Q: What stands out at this site on the Rhodococcus acyltransferase?

A: A lysine on one of the target's strands, whose charged tip is ringed by polar side chains of the starting nanobody.

Q: The target sequence is: MPDSRRRSPKDFAVDTRIELANVLLRVPSAWFRNKLARSLLRWDIGTDVVVGRHTRVLDLGGLKTGSVVNIGHHAHLDARGGIEIGDKVDMAPYVSIFTVGHDPDSPTFAGTSKKTVIGNRVWLATGSSVAPGSVLEDGVVLGAKSVAHGRLEANGVYAGNPAKLLRYRADGAQEGLKPYRRFWI

The starting nanobody is: QVQLQESGGGLVQPGGSLRLSCAASGLIYGDNAMSWYRQAPGKERELVATTNSSGDYTQYADSVKGRFTISRDNAKNTVSLQMNSLKPEDTAVYYCNLLVLRGDSLDDYWGQGTQVTVSS

In silico complex, binder last:
Amino acid sequence: MPDSRRRSPKDFAVDTRIELANVLLRVPSAWFRNKLARSLLRWDIGTDVVVGRHTRVLDLGGLKTGSVVNIGHHAHLDARGGIEIGDKVDMAPYVSIFTVGHDPDSPTFAGTSKKTVIGNRVWLATGSSVAPGSVLEDGVVLGAKSVAHGRLEANGVYAGNPAKLLRYRADGAQEGLKPYRRFWI
Amino acid sequence: QVQLQESGGGLVQPGGSLRLSCAASGLIYGDNAMSWYRQAPGKERELVATTNSSGDYTQYADSVKGRFTISRDNAKNTVSLQMNSLKPEDTAVYYCNLLVLRGDSLDDYWGQGTQVTVSS
């Protein structure tokens, strides 16, 4: 939402572009959504990135990814503080990545932005969330409906809210990930 | 159905030691973590110690590092908390927690709690 008490022509253009992007991300063509991401959304994404249907964005730009990244349907991508994602990443449906929060004790309730970093070969399971400023090191798994906060150690399998380490993955896990290429999803 | 039962609480003088134990009854199937939480009167429940499925990774609250040791015995489905150099600030109800991840299912189990009181 804009912080200005008065709208400007620039606010109109930006708001319209964001609204158009979110509407167009509902189109049942994975190819089209990928084109949209590179153009209208101005994302800096690698090859073989799949953008799931109904992905929601809060601002333009701010997302950088490597190659072979599956963004599941109904993703929520708050890239206002910057999101970096590595190679060979799988995001299941309904995953949320946040970069803006508030200090509950702040007298102004001013928002703060923190870049959120997702390493290589990370798997974010269904309905999981990544809190602002989190760093998920290479090979991390975040279990279903779990919430990551802070730094999650390489190859750790985490679950819960806040997520706790359950075990470590085998070396080389997920190196063979392929893009999830479907027509409508 | 998994049920957790804590034991080993009690009254102890400052500087003393206690060993808490938690037995899980029922089948534990899946990646998991076992943890100890505590809640002092009028305060929020806080994580004290946690250990992963194999028991080879542990994490502790800063207030207990060097004094408390979590360990687990997977053959018996038990987790223990060795509490040394106890302080009055450690007085709380201590809860055993089991978190289990099975595919897309996340289950959270709690024991009933055991009282630890540290006073002169």

How should I read the positions and results?

A: Numbering runs sequentially along each chain, not by an antibody scheme. Here, residues numbered above 120, including that lysine, Lys164, are the target's, and the rest are the nanobody's. All structures and outcomes are computed, not measured. Each round is compared with the reference, the best design so far.

Q: Round one is Asp31Val/Ser53Lys. In CDR1, Asp31 rests against Leu166 and forms a salt bridge with Arg167. In CDR2, Ser53 hydrogen-bonds to the Leu166 backbone. What happens?

A: Computed binding drops sharply, and no reliable pose emerges. Removing an acid and adding a positive charge near Arg167 could both hurt.

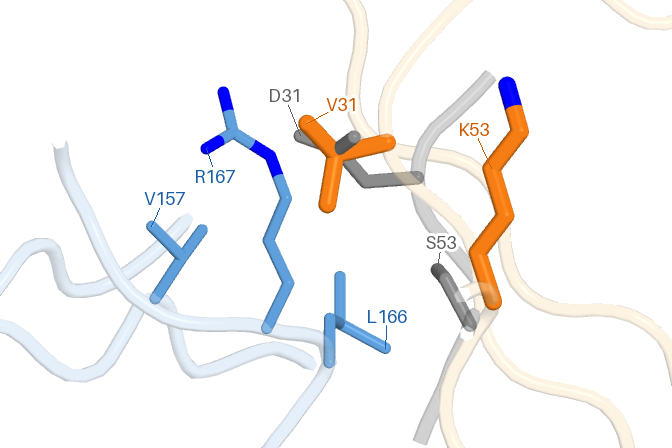
Asp31Val/Ser53Lys near target Val157, Leu166 and Arg167, with old side chains gray, new ones orange and target residues blue. These views use one predicted model apiece and draw its polar contacts as dashes; the text goes by what most predictions agree on, which may be fewer bonds.

Q: And Ser53Leu alone, at that contact with Leu166?

A: It is predicted to bind more weakly, with an uncertain pose. Leucine has no hydroxyl to offer, and its bulk may keep the backbones apart.

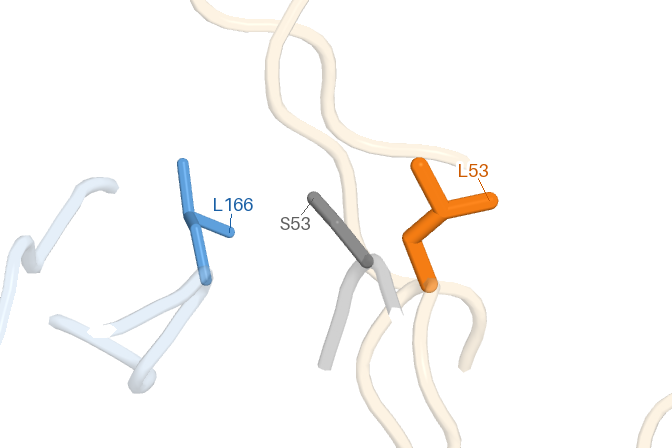
Ser53Leu beside target Leu166.

Q: In CDR3, Asn97 hydrogen-bonds to Lys164, while Leu106 grazes Ala144, Ser146, Ala159 and Gly160. What does Asn97Leu/Leu106Phe do?

A: Computed binding falls steeply, without a dependable pose. Replacing a polar partner of the lysine with hydrocarbon is a plausible cause, though the mutations are not separated.

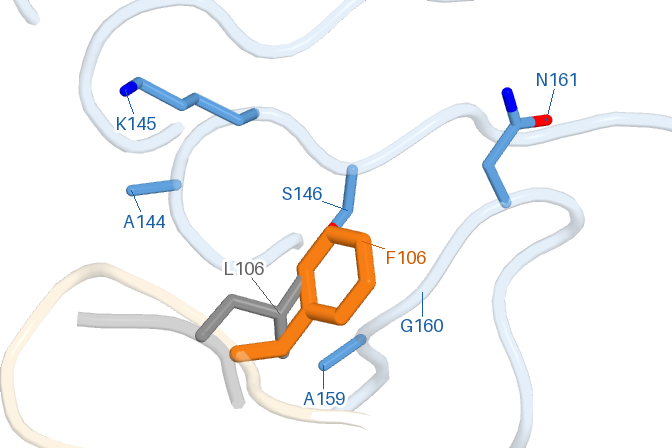
Leu106Phe near target Ala144, Ser146, Ala159 and Gly160.

Q: Tyr57 lies against Leu165, and Leu106 has only those glancing contacts. What about Tyr57His/Leu106Tyr?

A: This is predicted to bind more tightly and becomes the reference. His57 keeps Leu165 and hydrogen-bonds to Glu153, while Tyr106 settles against Ser146, Ala159 and Gly160. Elsewhere, Leu47 gains Pro162 and Lys164, and Leu99 gains Leu166, but Asp31 loses Leu166 and Leu101 loses Ala159. A flat ring may suit those small target residues, but either mutation could supply the gain.

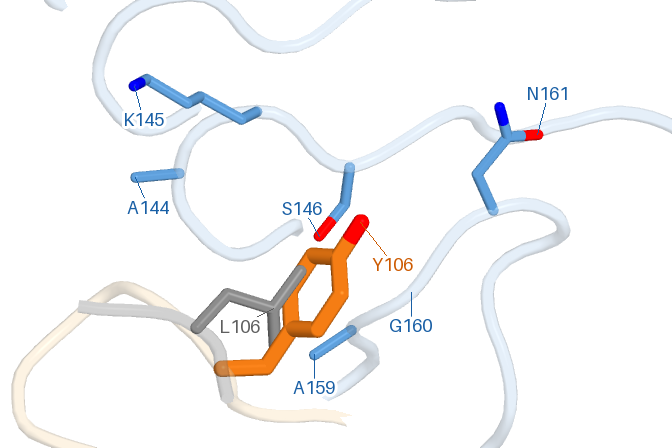
Leu106Tyr near target Ser146, Ala159 and Gly160.

Q: Next is Ala33Ser/Asn52Pro. Ala33 brushes Lys164, Leu165 and Leu166, and Asn52 sits against both leucines.

A: Computed binding goes down a long way. Ser33 touches as lightly as alanine, but Pro52 keeps only Leu166, and Leu47 and Thr50 lose their target contacts. Proline's rigid ring may distort CDR2.

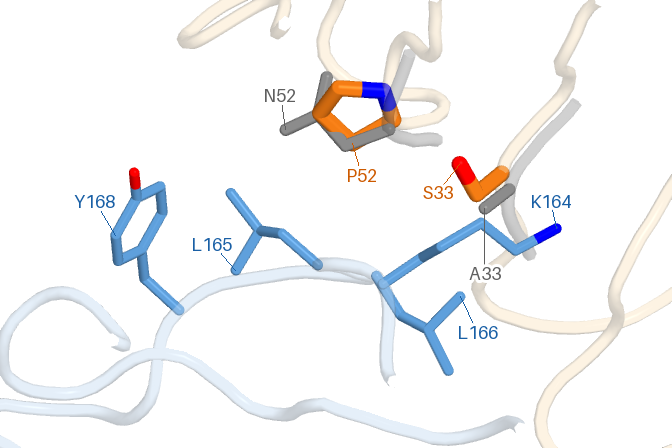
Ala33Ser/Asn52Pro near target Lys164, Leu165, Leu166 and Tyr168.

Q: Leu101 leans on Leu166, and Ser105 just reaches Ala144. How does Leu101Gln/Ser105Ile fare?

A: It is predicted to bind far more weakly, and its placement is unresolved. Glutamine may spoil a hydrophobic contact, or branched isoleucine may crowd the loop.

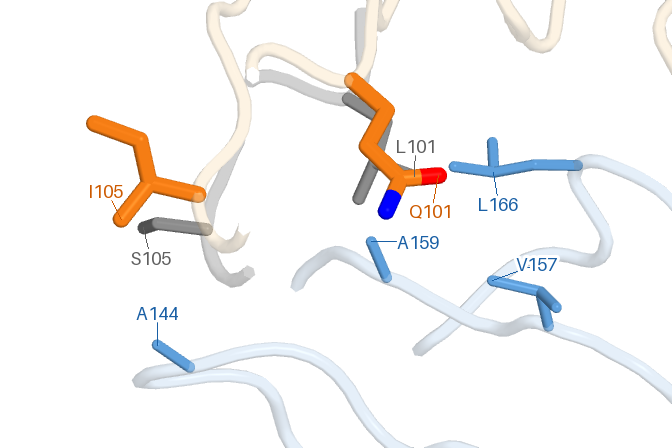
Leu101Gln/Ser105Ile near target Ala144, Val157, Ala159 and Leu166.

Q: What of Ser35Tyr/Asn52Lys? Ser35 hydrogen-bonds to Lys164, and Asn52 contacts Leu165 and Leu166.

A: Computed binding plunges, leaving no trustworthy pose. Both replacements are much longer and may not fit, and Lys52 adds positive charge near a strand that already carries it.

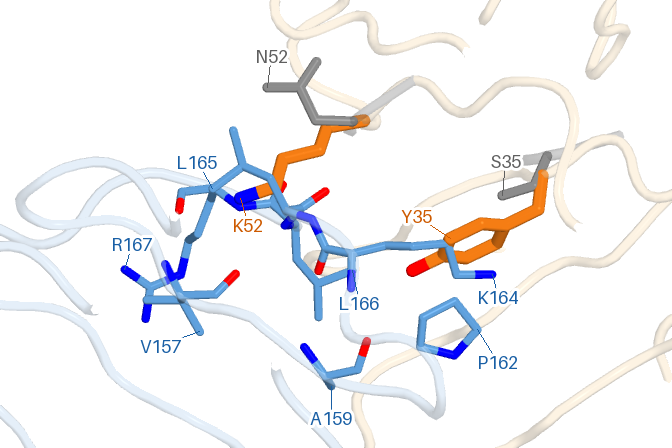
Ser35Tyr/Asn52Lys laid onto the earlier design's pose, near target Lys164, Leu165, Leu166 and Arg167.

Q: And Asn52Trp by itself, against the same leucines?

A: The prediction is much weaker binding, with no settled pose. Although the neighbors are hydrophobic, there is probably too little room for an indole.

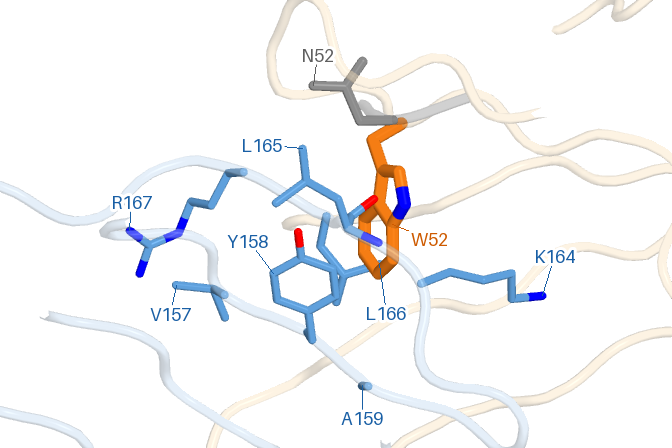
Asn52Trp laid onto the earlier design's pose, near target Lys164, Leu165 and Leu166.

Q: Asp31 still pairs with Arg167. Asp104 touches Trp123 and Ala125 and makes a backbone hydrogen bond with Ala144. What follows from Asp31Trp/Asp104Phe?

A: Computed binding falls heavily, and the pose is unreliable. Tryptophan cannot form the salt bridge, a possible cause shared with round one, but Phe104 may contribute.

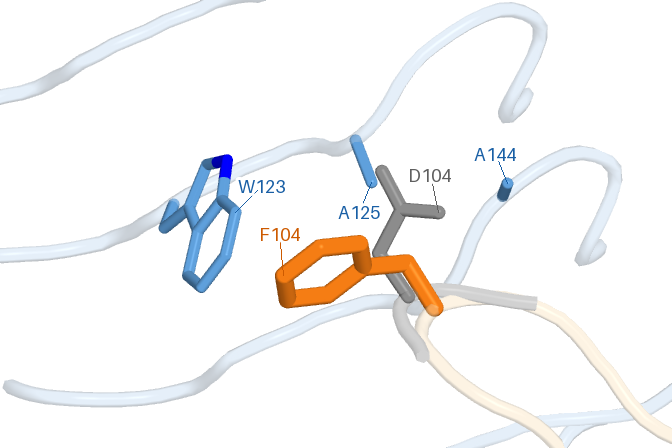
Asp104Phe near target Trp123, Ala125 and Ala144.

Q: Now Asn52Asp/Leu99Thr. Asn52 meets the leucines, and Leu99 contacts Ala159, Lys164 and Leu166.

A: Computed binding goes up, and the reference takes both mutations. Asp52 keeps its contacts. Thr99 gives up Ala159 and Leu166 but hydrogen-bonds to Lys164, while Ser35 stops doing so. Ser105 gains a hydrogen bond to the Ala144 backbone. Threonine's hydroxyl may suit the lysine, and aspartate adds complementary charge without bulk, but their shares are unknown.

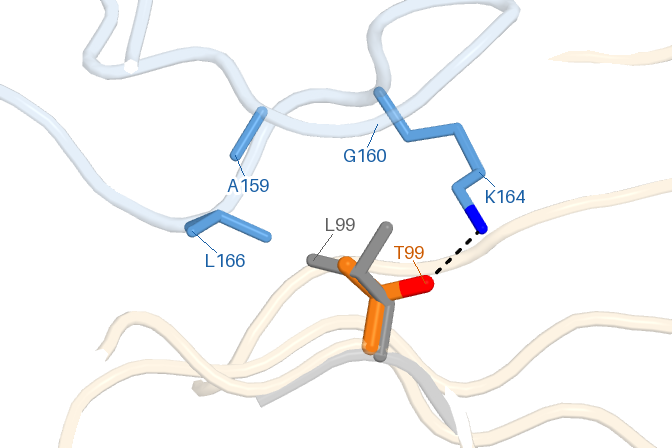
Leu99Thr near target Ala159, Gly160, Lys164 and Leu166.

Q: Ser53 bonds to the Leu166 backbone, and Asp108 skims Lys164. What does Ser53Tyr/Asp108Lys give?

A: It is predicted to bind much more weakly, with no clear pose. Bulk at 53 would fit the earlier losses there, and Lys108 may also repel Lys164.

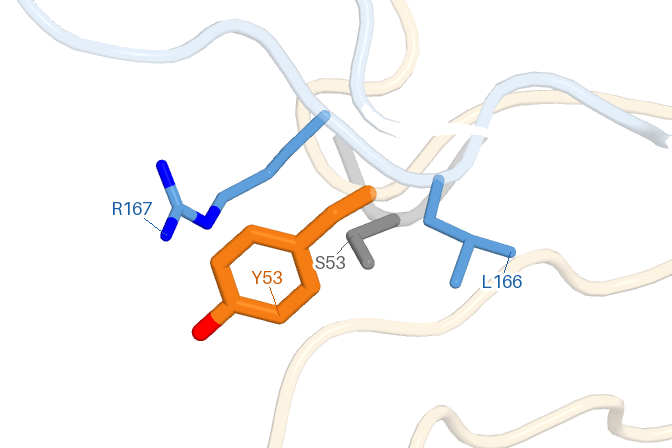
Ser53Tyr near target Leu166 and Arg167.

Q: Ser105 bonds to Ala144, and Tyr106 covers Ser146, Ala159 and Gly160. How about Ser105Lys/Tyr106Phe?

A: Computed binding goes down. Phe106 retains those contacts, whereas Lys105 loses the hydrogen bond and only grazes Ala144. A long, charged side chain may fit poorly here, though the missing tyrosine hydroxyl could also matter.

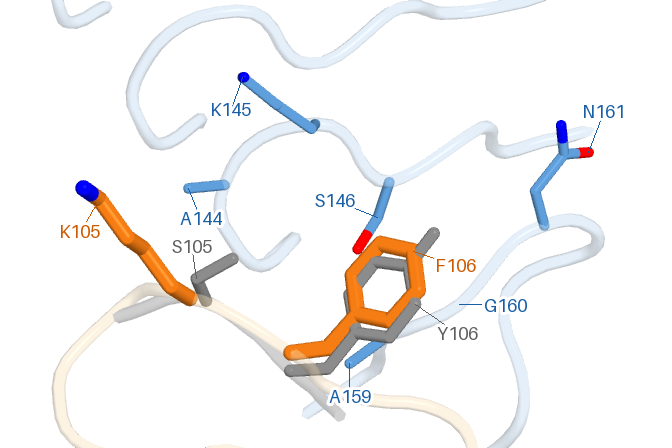
Ser105Lys/Tyr106Phe near target Ala144, Lys145, Ser146, Ala159 and Gly160.

Q: And Thr99Ser/Tyr106Gly, which changes a partner of Lys164 and the ring over Gly160?

A: Predicted binding is far weaker, and no pose is convincing. Serine keeps a hydroxyl while glycine removes the whole ring, so position 106 is the likelier cause.

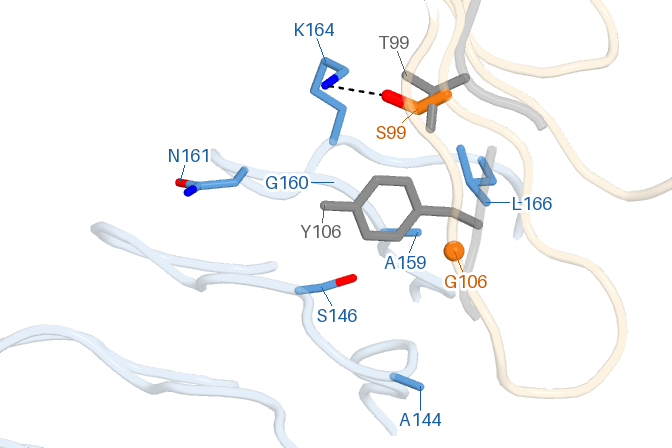
Thr99Ser/Tyr106Gly near target Ser146, Ala159, Gly160 and Lys164.

Q: Tyr29, in CDR1, makes no consistent target contact. What does Tyr29Phe do?

A: Computed binding is essentially unchanged, so the reference stays. Phe29 also makes no consistent contact, which probably makes the hydroxyl dispensable. Separately, Ser105 nestles against Ala144.

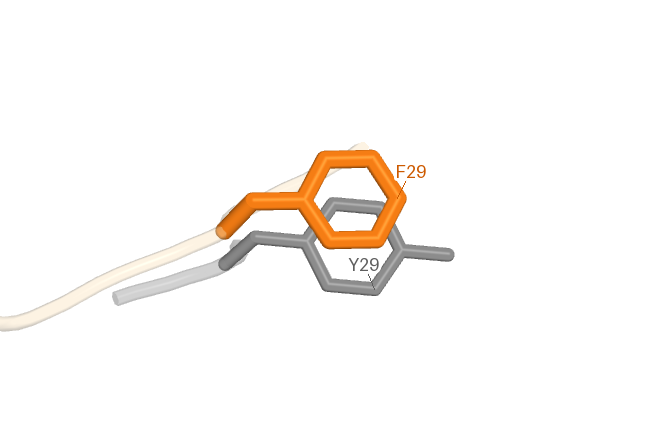
Tyr29Phe, with no target residue close enough to draw.

Q: What about Tyr106Ile alone, where the ring meets Ser146, Ala159 and Gly160?

A: It is predicted to bind far more weakly. Ile106 holds only Ala159. Asp104 loses Trp123, and both Asp104 and Ser105 lose their hydrogen bonds to Ala144. A branched side chain apparently cannot cover the patch as the ring does.

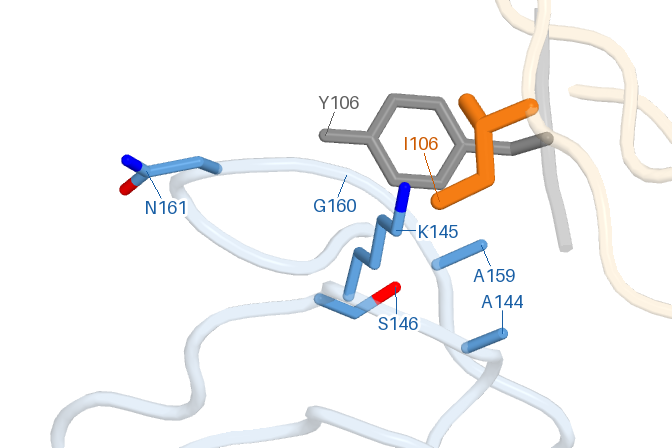
Tyr106Ile near target Ala144, Ser146, Ala159 and Gly160.

Q: Ala33Leu/Tyr106Ser changes that ring and the alanine brushing Lys164 through Leu166. What is the result?

A: Computed binding declines steeply, with the pose left in doubt. Serine probably leaves the patch bare, and Leu33 may crowd the target strand.

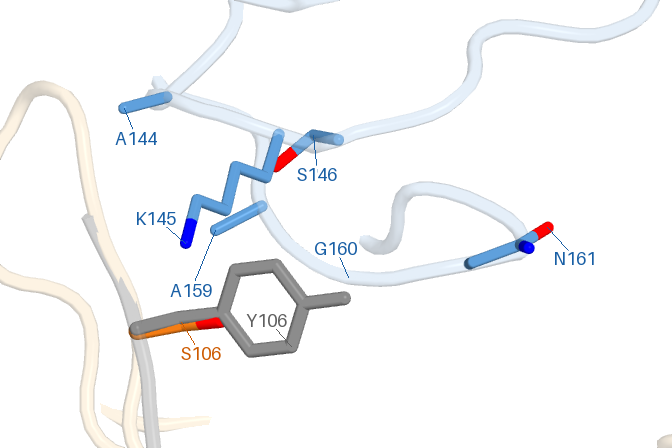
Tyr106Ser laid onto the earlier design's pose, near target Ser146, Ala159 and Gly160.

Q: And Asp104Leu/Tyr106Val? Asp104 meets Trp123, Ala125 and the Ala144 backbone, and Tyr106 covers its usual patch.

A: Much weaker binding is predicted. Leu104 keeps only Trp123, Val106 touches Gly143 and Ala159, and the Ser105 hydrogen bond disappears. The resemblance to Tyr106Ile suggests that losing the ring explains much of this.

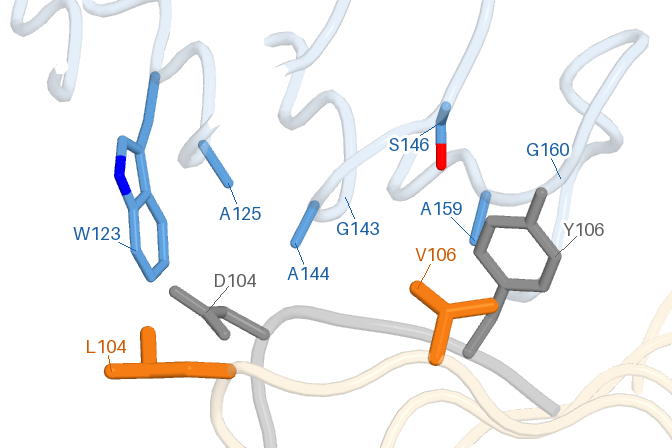
Asp104Leu/Tyr106Val near target Trp123, Ala125, Gly143, Ala144 and Ala159.

Q: What does Ser105Gly do, given that the serine hydrogen-bonds to the Ala144 backbone?

A: It is predicted to bind more tightly and becomes the reference. Gly105 only brushes Ala144 and Lys145, Asp104 loses Trp123 and its bond to Ala144, and Tyr106 loses Ala159. These contacts do not explain the gain. Glycine may let the loop relax, consistent with the poorer results for designs carrying isoleucine or lysine here.

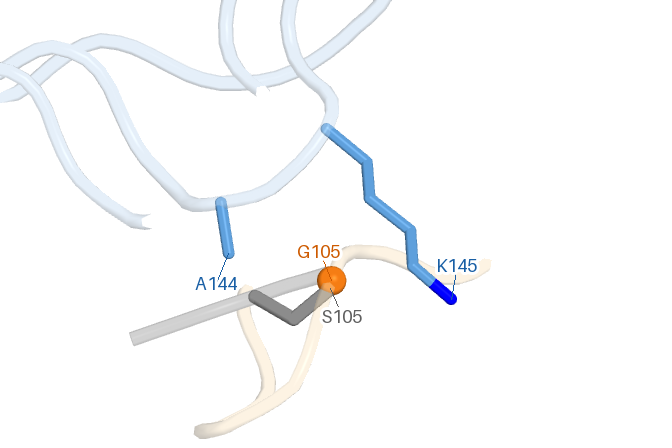
Ser105Gly beside target Ala144 and Lys145.

Q: Which design is best overall?

A: The one carrying Asn52Asp/Tyr57His/Leu99Thr/Ser105Gly/Leu106Tyr. It is predicted to bind far more tightly than the start, with a confidently modelled interface.

Its sequence is: QVQLQESGGGLVQPGGSLRLSCAASGLIYGDNAMSWYRQAPGKERELVATTDSSGDHTQYADSVKGRFTISRDNAKNTVSLQMNSLKPEDTAVYYCNLTVLRGDGYDDYWGQGTQVTVSS

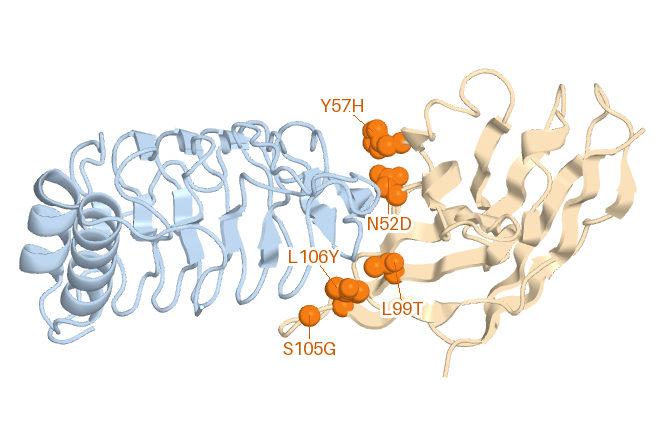
The whole final complex, with the target pale blue, the nanobody pale orange and side chains that differ from the start as orange spheres.

Q: What does this target want from a binder?

A: The predictions favor polar partners around Lys164: Tyr37, Asn97 and Thr99 hydrogen-bond to it, with Leu47 and Thr50 alongside. Along the same strand, they favor compact Asp52 against Leu165 and Leu166, small Ser53 bonding to the Leu166 backbone, hydrophobic Leu101 on Leu166, and acidic Asp31 opposite Arg167. His57 ends up against Leu165 and Tyr168. In CDR3, they favor glycine at 105 and tyrosine at 106, lying over Lys145, Ser146 and Gly160.

They disfavor bulk at 52 or 53 and small or branched replacements for the ring at 106. Adding positive charge near Lys164 and Arg167, or removing their polar partners, also looks unfavorable, though that evidence comes from paired mutations.